Mutating a nanobody at its interface with an Arp2/3 subunit

The target was actin-related protein 2/3 complex subunit 5 from Dimargaritaceae: MAHRQIDVDILNNDRYIDEFEALSTQTPEEVEAQVQNKASTVRSALTRGNVQEALHLALENPPFGNRFASAQHLNGQLVMDVLSSTKTSDILSTVQALSQDEVDVLTKYIYHGLAHPATYNCGILLAWHEKVTEVGGLGTLVRMLTDNKALNA

The starting binder was a nanobody (VHH): QVQLVESGGGLVQAGGSLRLSCAASGRTDSIIITGWFRQAPGKEREFVAAILSFDGSTYYADSVKGRFTISRDNAKNTVYLQMNSLKPEDTAVYYCAALSAESVSGFDPLPFAYWGQGTQVTVSS

Predicted complex (target, then binder):
Amino acid sequence: MAHRQIDVDILNNDRYIDEFEALSTQTPEEVEAQVQNKASTVRSALTRGNVQEALHLALENPPFGNRFASAQHLNGQLVMDVLSSTKTSDILSTVQALSQDEVDVLTKYIYHGLAHPATYNCGILLAWHEKVTEVGGLGTLVRMLTDNKALNA
Amino acid sequence: QVQLVESGGGLVQAGGSLRLSCAASGRTDSIIITGWFRQAPGKEREFVAAILSFDGSTYYADSVKGRFTISRDNAKNTVYLQMNSLKPEDTAVYYCAALSAESVSGFDPLPFAYWGQGTQVTVSS
């Protein structure tokens, strides 16, 4: 692990470009089909009672991008199904099993849901937010507030 | 869109107090979290404090816990940072930032935050 100090501007720029380019080459129908395939694996894991596997799968390859509204809606529901299926006493250990990238993606879904209280259960989301900030620390909040290179101009 | 304007900075002696204000305008009802950051000369910008709009939860960097208090006045759309027991190492430009619902709507690949222009705080010995 030789590269723990990376120029933040370069890393953020490369990450932004890679995410945007990857999604821009697919059609909305292709991305939705990918999320539908993911949905079957997530629901299978939930049926088996494996919420940690279900959450890893739900957070994988999120369909970010304004043109993927149908896929986003479906993936948001998958994430919420996992969060709702998790016992309150298991939330901390479930978050602890996530990588930092997965915690960041989960945090985006939590804030998205808190911004749409007519659609999502905010009580559940706030319970998860508490544990996400405990595990990810202030770095998770900082990344959410500082990963806005395009709007700082 | 959201615009943020910081105020309240200045020169203060060690042990003194200042209150910073972050006045928000525009679509302020969509703000999810407001935070304060600071940057001293030659150093990286660092997190100071944040407040979550939904439940008022507050978060502080270890270096400021017990000395700084973040709060929100919803009627004025203003977030405050009360800084007590100031030390010379608190000298920095202080920035406020806000994350709004429109920044996370549609799951854009960039989670956007709005930033103010900063206010200077100088703590003399």

The site was largely helical. Target Tyr111, Leu114, Leu138, Leu141, Val142, Met144 and Leu145 formed a hydrophobic surface, covered by the nanobody's framework and its three binding loops, CDR1 to CDR3. CDR3 also reached a mixed aromatic and polar region containing target Tyr16, Phe20, Phe64, Gln72 and His112. Residues are numbered sequentially along each chain, without an antibody scheme.

All structures and outcomes here are predictions from a model, untested by experiment. Each variant was made from, and compared with, the best design so far, called the reference.

The first variant, F107S/A113D in CDR3, ranked far lower. Binder Phe107 had rested against target Phe64, Gln72, Lys108, Tyr109 and His112, and binder Ala113 against target Leu145. The variant could not be placed reliably. Losing the ring or putting a charge beside leucine could each have been responsible.

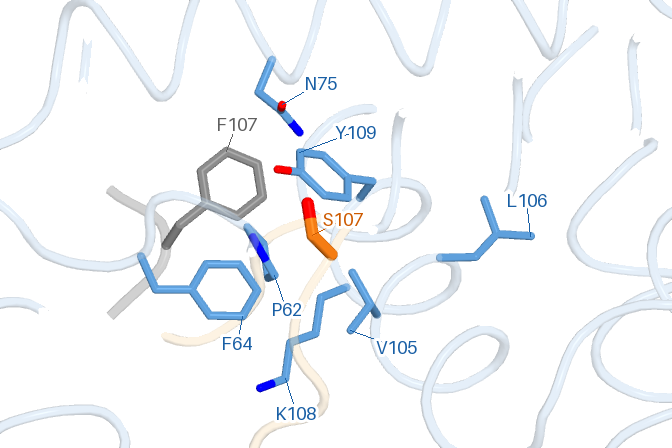
F107S is overlaid on the reference pose near target Phe64, Lys108 and Tyr109, with the old side chain gray, the new one orange and target residues blue. The close-ups each come from a single predicted structure, whose polar contacts are dashed; the text counts only contacts that most of the models share.

With D108S in CDR3, predicted binding was greatly improved. Binder Asp108 had only grazed target Asn66, whereas Ser108 made a backbone hydrogen bond to it. The pose shifted, and binder Phe107 left target Phe64 and Gln72. A small, uncharged side chain may have let the loop settle more comfortably. This variant became the reference.

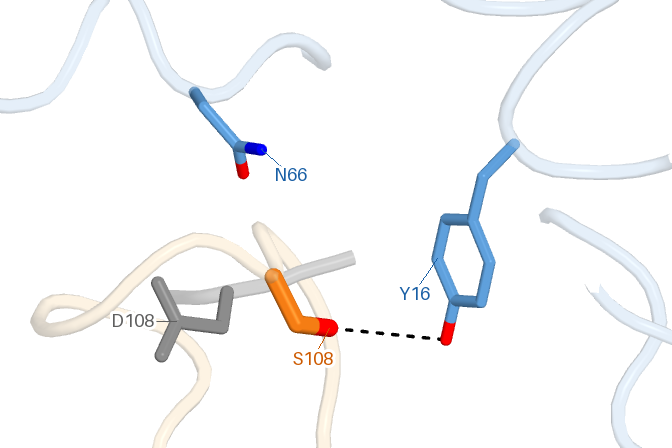
D108S is shown with target Tyr16 and Asn66.

A101R/F107T, both in CDR3, was computed to be strongly unfavorable. Binder Ala101 had lain just within reach of target His112, Ala115 and His116, while binder Phe107 had a backbone hydrogen bond to target Asn66. No dependable pose emerged. Arginine may have been too bulky, or the branched threonine may have distorted the loop.

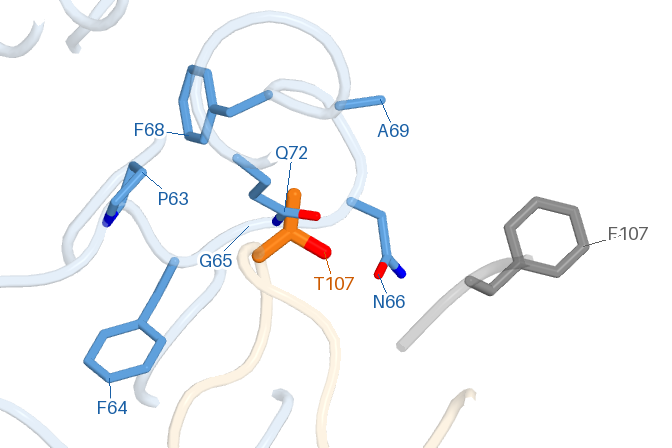
F107T is overlaid on the reference pose near target Phe64, Asn66 and Gln72.

Y59L/P109L ranked far below the reference. Tyr59 in CDR2 had covered target Leu138 and Leu141, and Pro109 in CDR3 had met target Gln72. The variant's placement was uncertain. Although hydrophobic, leucine supplies neither a flat ring nor proline's backbone restraint, and either loss might have mattered.

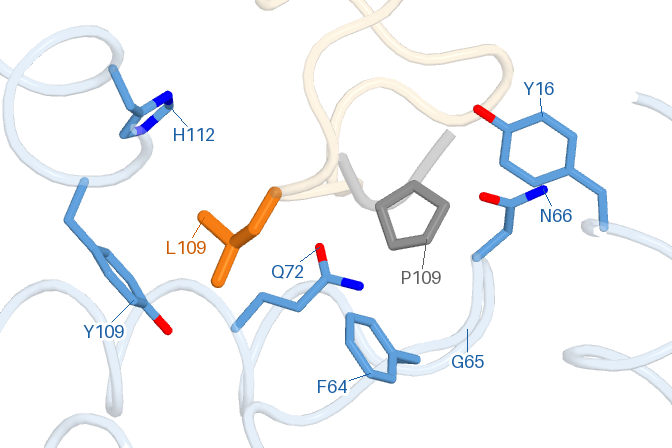
P109L is overlaid on the reference pose near target Phe64, Gln72 and Tyr109.

I33A/F112K left predicted binding essentially unchanged, and the reference was kept. In CDR1, Ile33 had contacted target Tyr111 and Leu145, while alanine only brushed target Leu141. In CDR3, Phe112 had skimmed target Arg15, and lysine found no lasting partner. New packing in the shifted pose, including binder Leu52 against target Leu141, may have offset the losses.

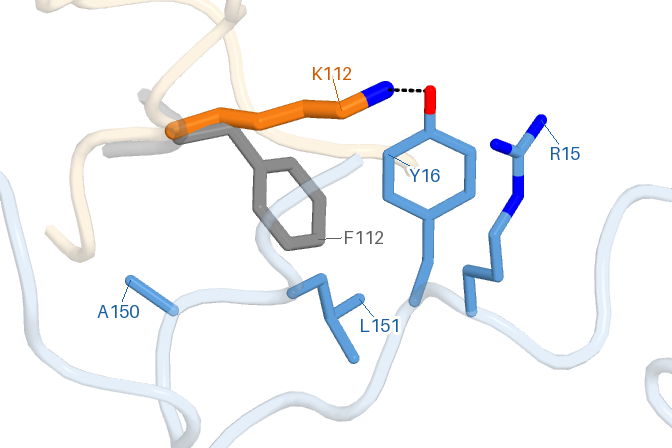
F112K is shown with target Arg15, Tyr16, Ala150 and Leu151.

Predicted binding was sharply reduced by Y59L/F107T. The variant gave up the binder ring lying on target Leu138 and Leu141, altered the CDR3 residue bonded to target Asn66, and yielded no reliable pose. Both mutations had appeared in unfavorable pairs, but neither had been tested alone, so their shares remained unknown.

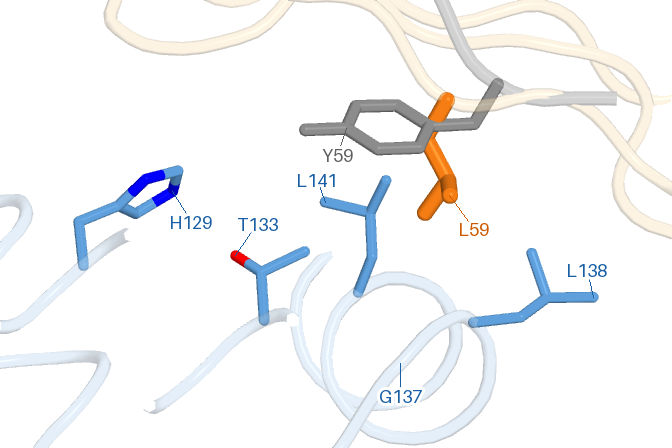
Y59L is shown with target His129, Thr133, Leu138 and Leu141.

The CDR3 variant G106S/F107L ranked lower. Binder Gly106 had scarcely reached target Asn66; serine hydrogen-bonded to it and made a backbone bond to target Gln72. Binder Leu107 lay against target Phe64, Gln72, Tyr109 and His112. However, the pose moved, separating binder Phe37 from target Val142 and binder Leu110 from target Phe64. Local gains may have been outweighed by these losses or by giving up glycine's flexibility.

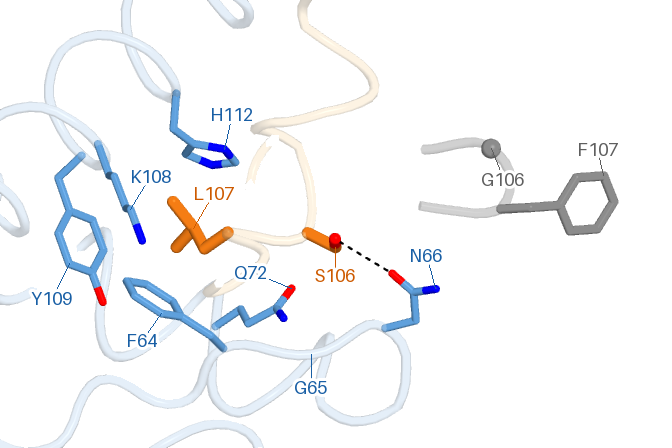
G106S/F107L is shown near target Phe64, Asn66 and Gln72, with the reference binder overlaid on the new pose.

I32L/F54Y was computed to be highly unfavorable. At CDR1 position 32, leucine kept contact with target Ala115 but lost Tyr111. In CDR2, Phe54 had nestled among target Tyr111, Leu114, Leu126 and His129, whereas tyrosine met Cys122 and Leu126 in a shifted pose. Both changes were chemically modest, suggesting that this patch was sensitive to side-chain shape, an added hydroxyl, or both.

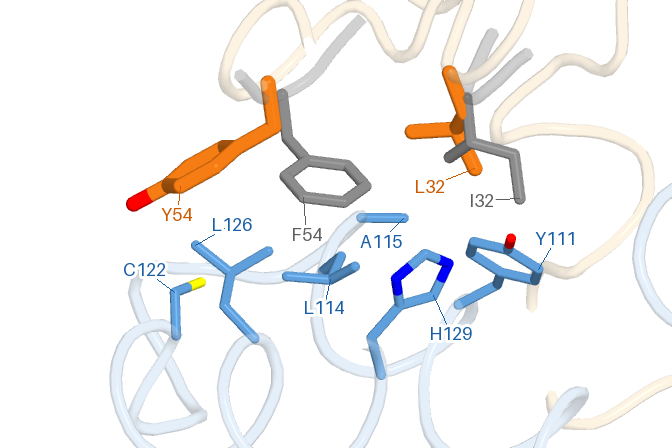
I32L/F54Y is shown with target Tyr111, Ala115, Cys122 and Leu126.

The CDR3 pair L99D/F107Y ranked much lower. Binder Leu99 had sat against target Tyr111 and Met144, and binder Phe107 had bonded through its backbone to target Asn66. The variant gave no trustworthy pose. Burying aspartate on a hydrophobic surface is usually costly, although this pair alone could not establish the cause.

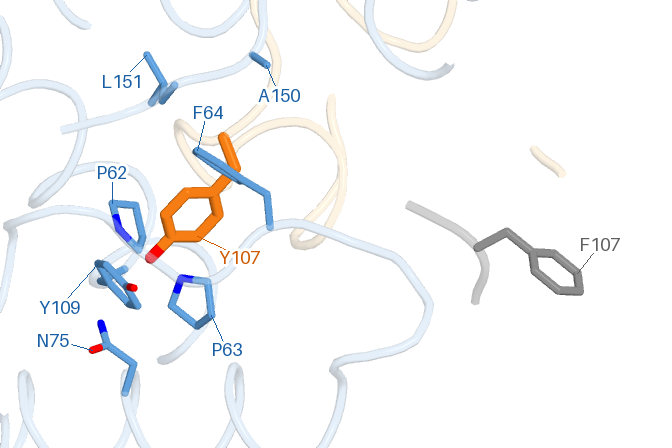
F107Y is overlaid on the reference pose near target Phe64, Asn75 and Tyr109.

F107Y alone ranked about level with the reference and was not retained. The pose shifted, and binder Tyr107 lay against target Ala69 and His73 in place of the backbone bond to Asn66. This tolerance pointed to L99D as the likely source of the preceding drop.

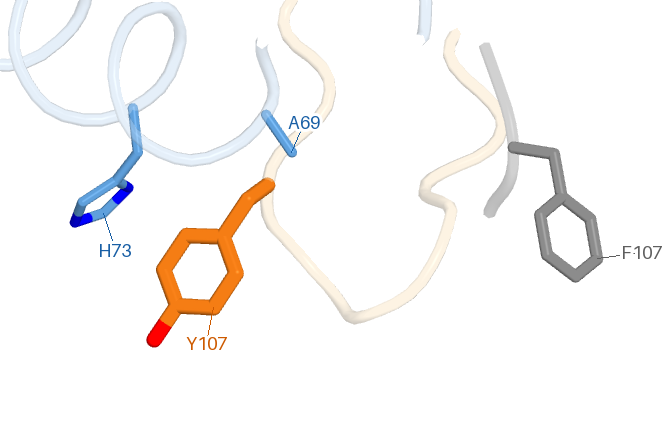
F107Y is shown near target Ala69 and His73, with the reference binder overlaid on the new pose.

For A101L/S108I in CDR3, predicted binding was greatly reduced. Binder Leu101 pressed against target Tyr111 and His112, where alanine had made only glancing contacts. Binder Ile108 met target Tyr109 and His112, replacing serine's backbone bond to Asn66. The larger side chains may have pushed the loop out of a better arrangement, consistent with the altered pose.

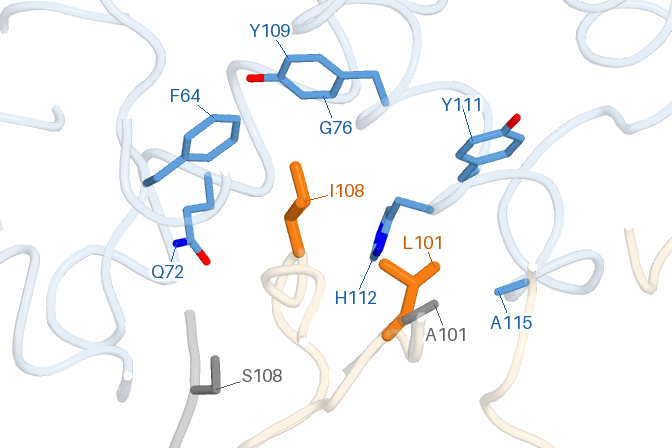
A101L/S108I is shown near target Tyr109, Tyr111 and His112, with the reference binder overlaid on the new pose.

V104S/F112L, also in CDR3, ranked higher and became the reference. Binder Val104 had lacked a steady partner, whereas serine hydrogen-bonded to target Asn66. Binder position 112 traded a faint contact with target Arg15 for packing against Ala150. As the pose shifted, binder Ser108 and Ala113 gained backbone bonds to target His112 and Asn148, respectively. A better-seated loop plausibly explained the gain, but neither mutation was isolated.

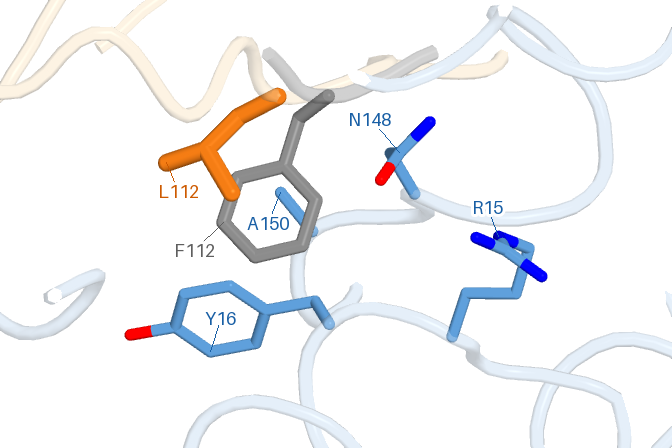
F112L is shown with target Arg15, Asn148 and Ala150.

S108T/A113V was computed to be unfavorable. Like the serine it replaced, binder Thr108 bonded to target Gln72 and His112, though the Gln72 bond was no longer a backbone one. Binder Val113 stayed on target Leu145 but exchanged backbone bonds with Asn148 and Ala150 for one with Leu151. Framework Phe37 lost target Val142, and framework Trp115 lost its bond to target Leu145. Added branching in CDR3 may have disturbed these contacts.

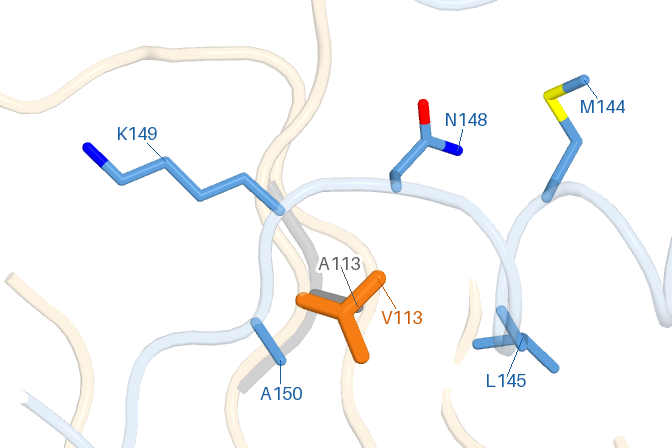
A113V is shown with target Leu145, Asn148 and Ala150.

S104R was computed to be roughly neutral and was not carried forward. Binder Ser104's hydrogen bond to target Asn66 gave way to arginine packing against target Asp14 and Asn66. That particular bond therefore seemed replaceable, with room at this position for a long polar side chain.

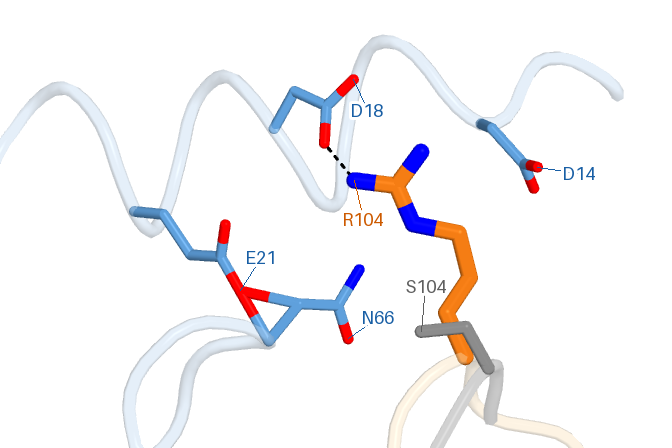
S104R is shown with target Asp14, Asp18, Glu21 and Asn66.

Predicted binding was improved by F107Y/A113V, which became the reference. Binder Tyr107 kept phenylalanine's contact with target His73 and added Gln72. Binder Val113 remained on target Leu145, with a backbone bond to Asn13 replacing those to Asn148 and Ala150. Binder Gln3, Ile33 and Leu110 gained contacts with target Ile6, Leu145 and Ile17, respectively. Earlier, F107Y had been neutral and A113V part of an unfavorable pair, so their effects probably depended on the surrounding loop sequence.

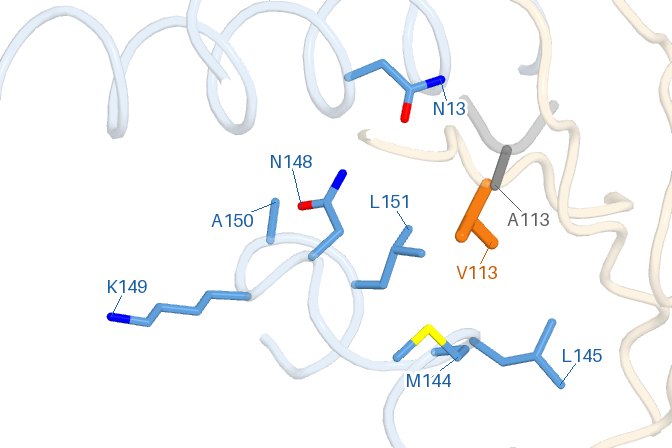
A113V is shown with target Asn13, Leu145, Asn148 and Ala150.

S105T/Y107K in CDR3 ranked lower. Binder Ser105 had hydrogen-bonded to target Gln72, while threonine merely brushed Asn66. Lysine only grazed target Gln72 and His112, losing the ring's packing against Gln72 and His73. The pose changed, and the looser hold around target Gln72 offered a likely explanation.

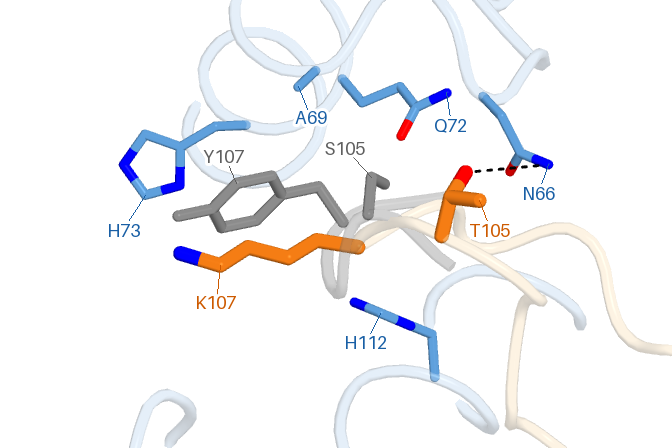
S105T/Y107K is shown with target Asn66, Gln72, His73 and His112.

A101L/Y107L greatly reduced predicted binding. Binder Leu101 again turned alanine's light contacts into packing against target Tyr111 and His112. Binder Leu107 made a backbone bond to target His112 but lost the ring's contacts, and binder Leu110 came away from target Phe20 and Lys108 as the pose moved. Crowding at position 101 was plausible, but could not be separated from loss of the ring.

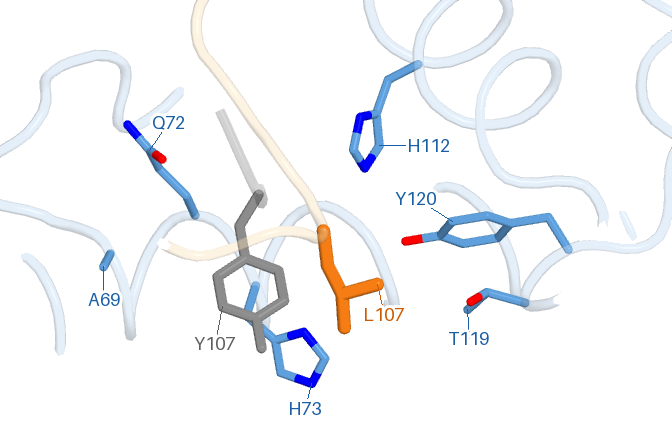
Y107L is shown with target Gln72, His73 and His112.

With I32M in CDR1, predicted binding was about unchanged, and the reference stood. Methionine preserved isoleucine's contacts with target Tyr111 and Ala115 and added Leu114. Binder Ile33 and Phe47 both lost target Leu141, perhaps cancelling the benefit.

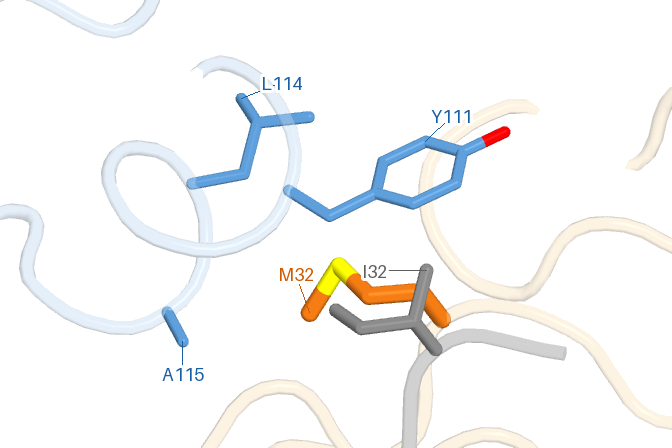
I32M is shown with target Tyr111, Leu114 and Ala115.

The best design carried V104S/F107Y/D108S/F112L/A113V, all in CDR3. It ranked far above the start, and its interface was predicted with confidence. Its sequence was: QVQLVESGGGLVQAGGSLRLSCAASGRTDSIIITGWFRQAPGKEREFVAAILSFDGSTYYADSVKGRFTISRDNAKNTVYLQMNSLKPEDTAVYYCAALSAESSSGYSPLPLVYWGQGTQVTVSS

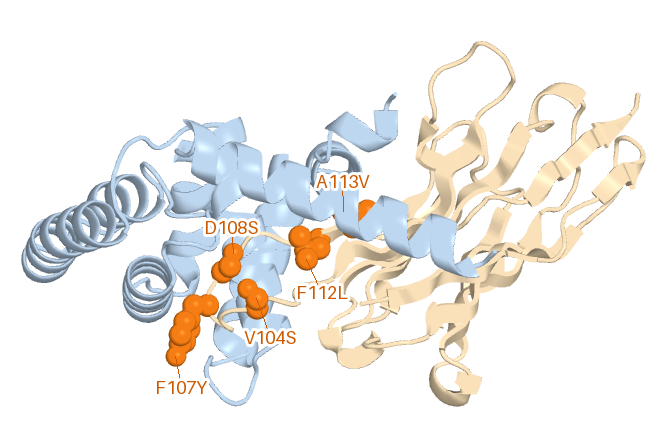
The final complex is shown with the target pale blue, the binder pale orange and side chains that differ from the start as orange spheres.

Overall, the predictions favored keeping hydrophobic cover over the target's helices. Binder Ile32, Ile33 and Phe54 gathered around target Tyr111, while binder Phe37, Phe47, Tyr59 and Leu99 covered the stretch from target Leu138 to Thr146. Binder Pro109 and Leu110 supplied nonpolar packing around target Phe64 and Lys108, and binder Leu112 and Val113 met target Ile17 and Leu145. There was some latitude, including methionine at binder position 32 and, in one pair, alanine at 33.

Near target Gln72 and His112, the predictions favored small CDR3 residues able to form hydrogen bonds, namely Ser105, Gly106 and Ser108, around an aromatic ring at 107. Serine in place of aspartate at 108 was the only gain traced to a single mutation. They argued against aspartate at binder position 99 and, on evidence from paired mutations only, against bulk at 101, branching at 108, a nonaromatic residue at 107, leucine at 59 or 109, and I32L/F54Y. Extra contacts at a mutated residue were not enough to raise a design's rank; the fit of the whole loop appeared to matter more.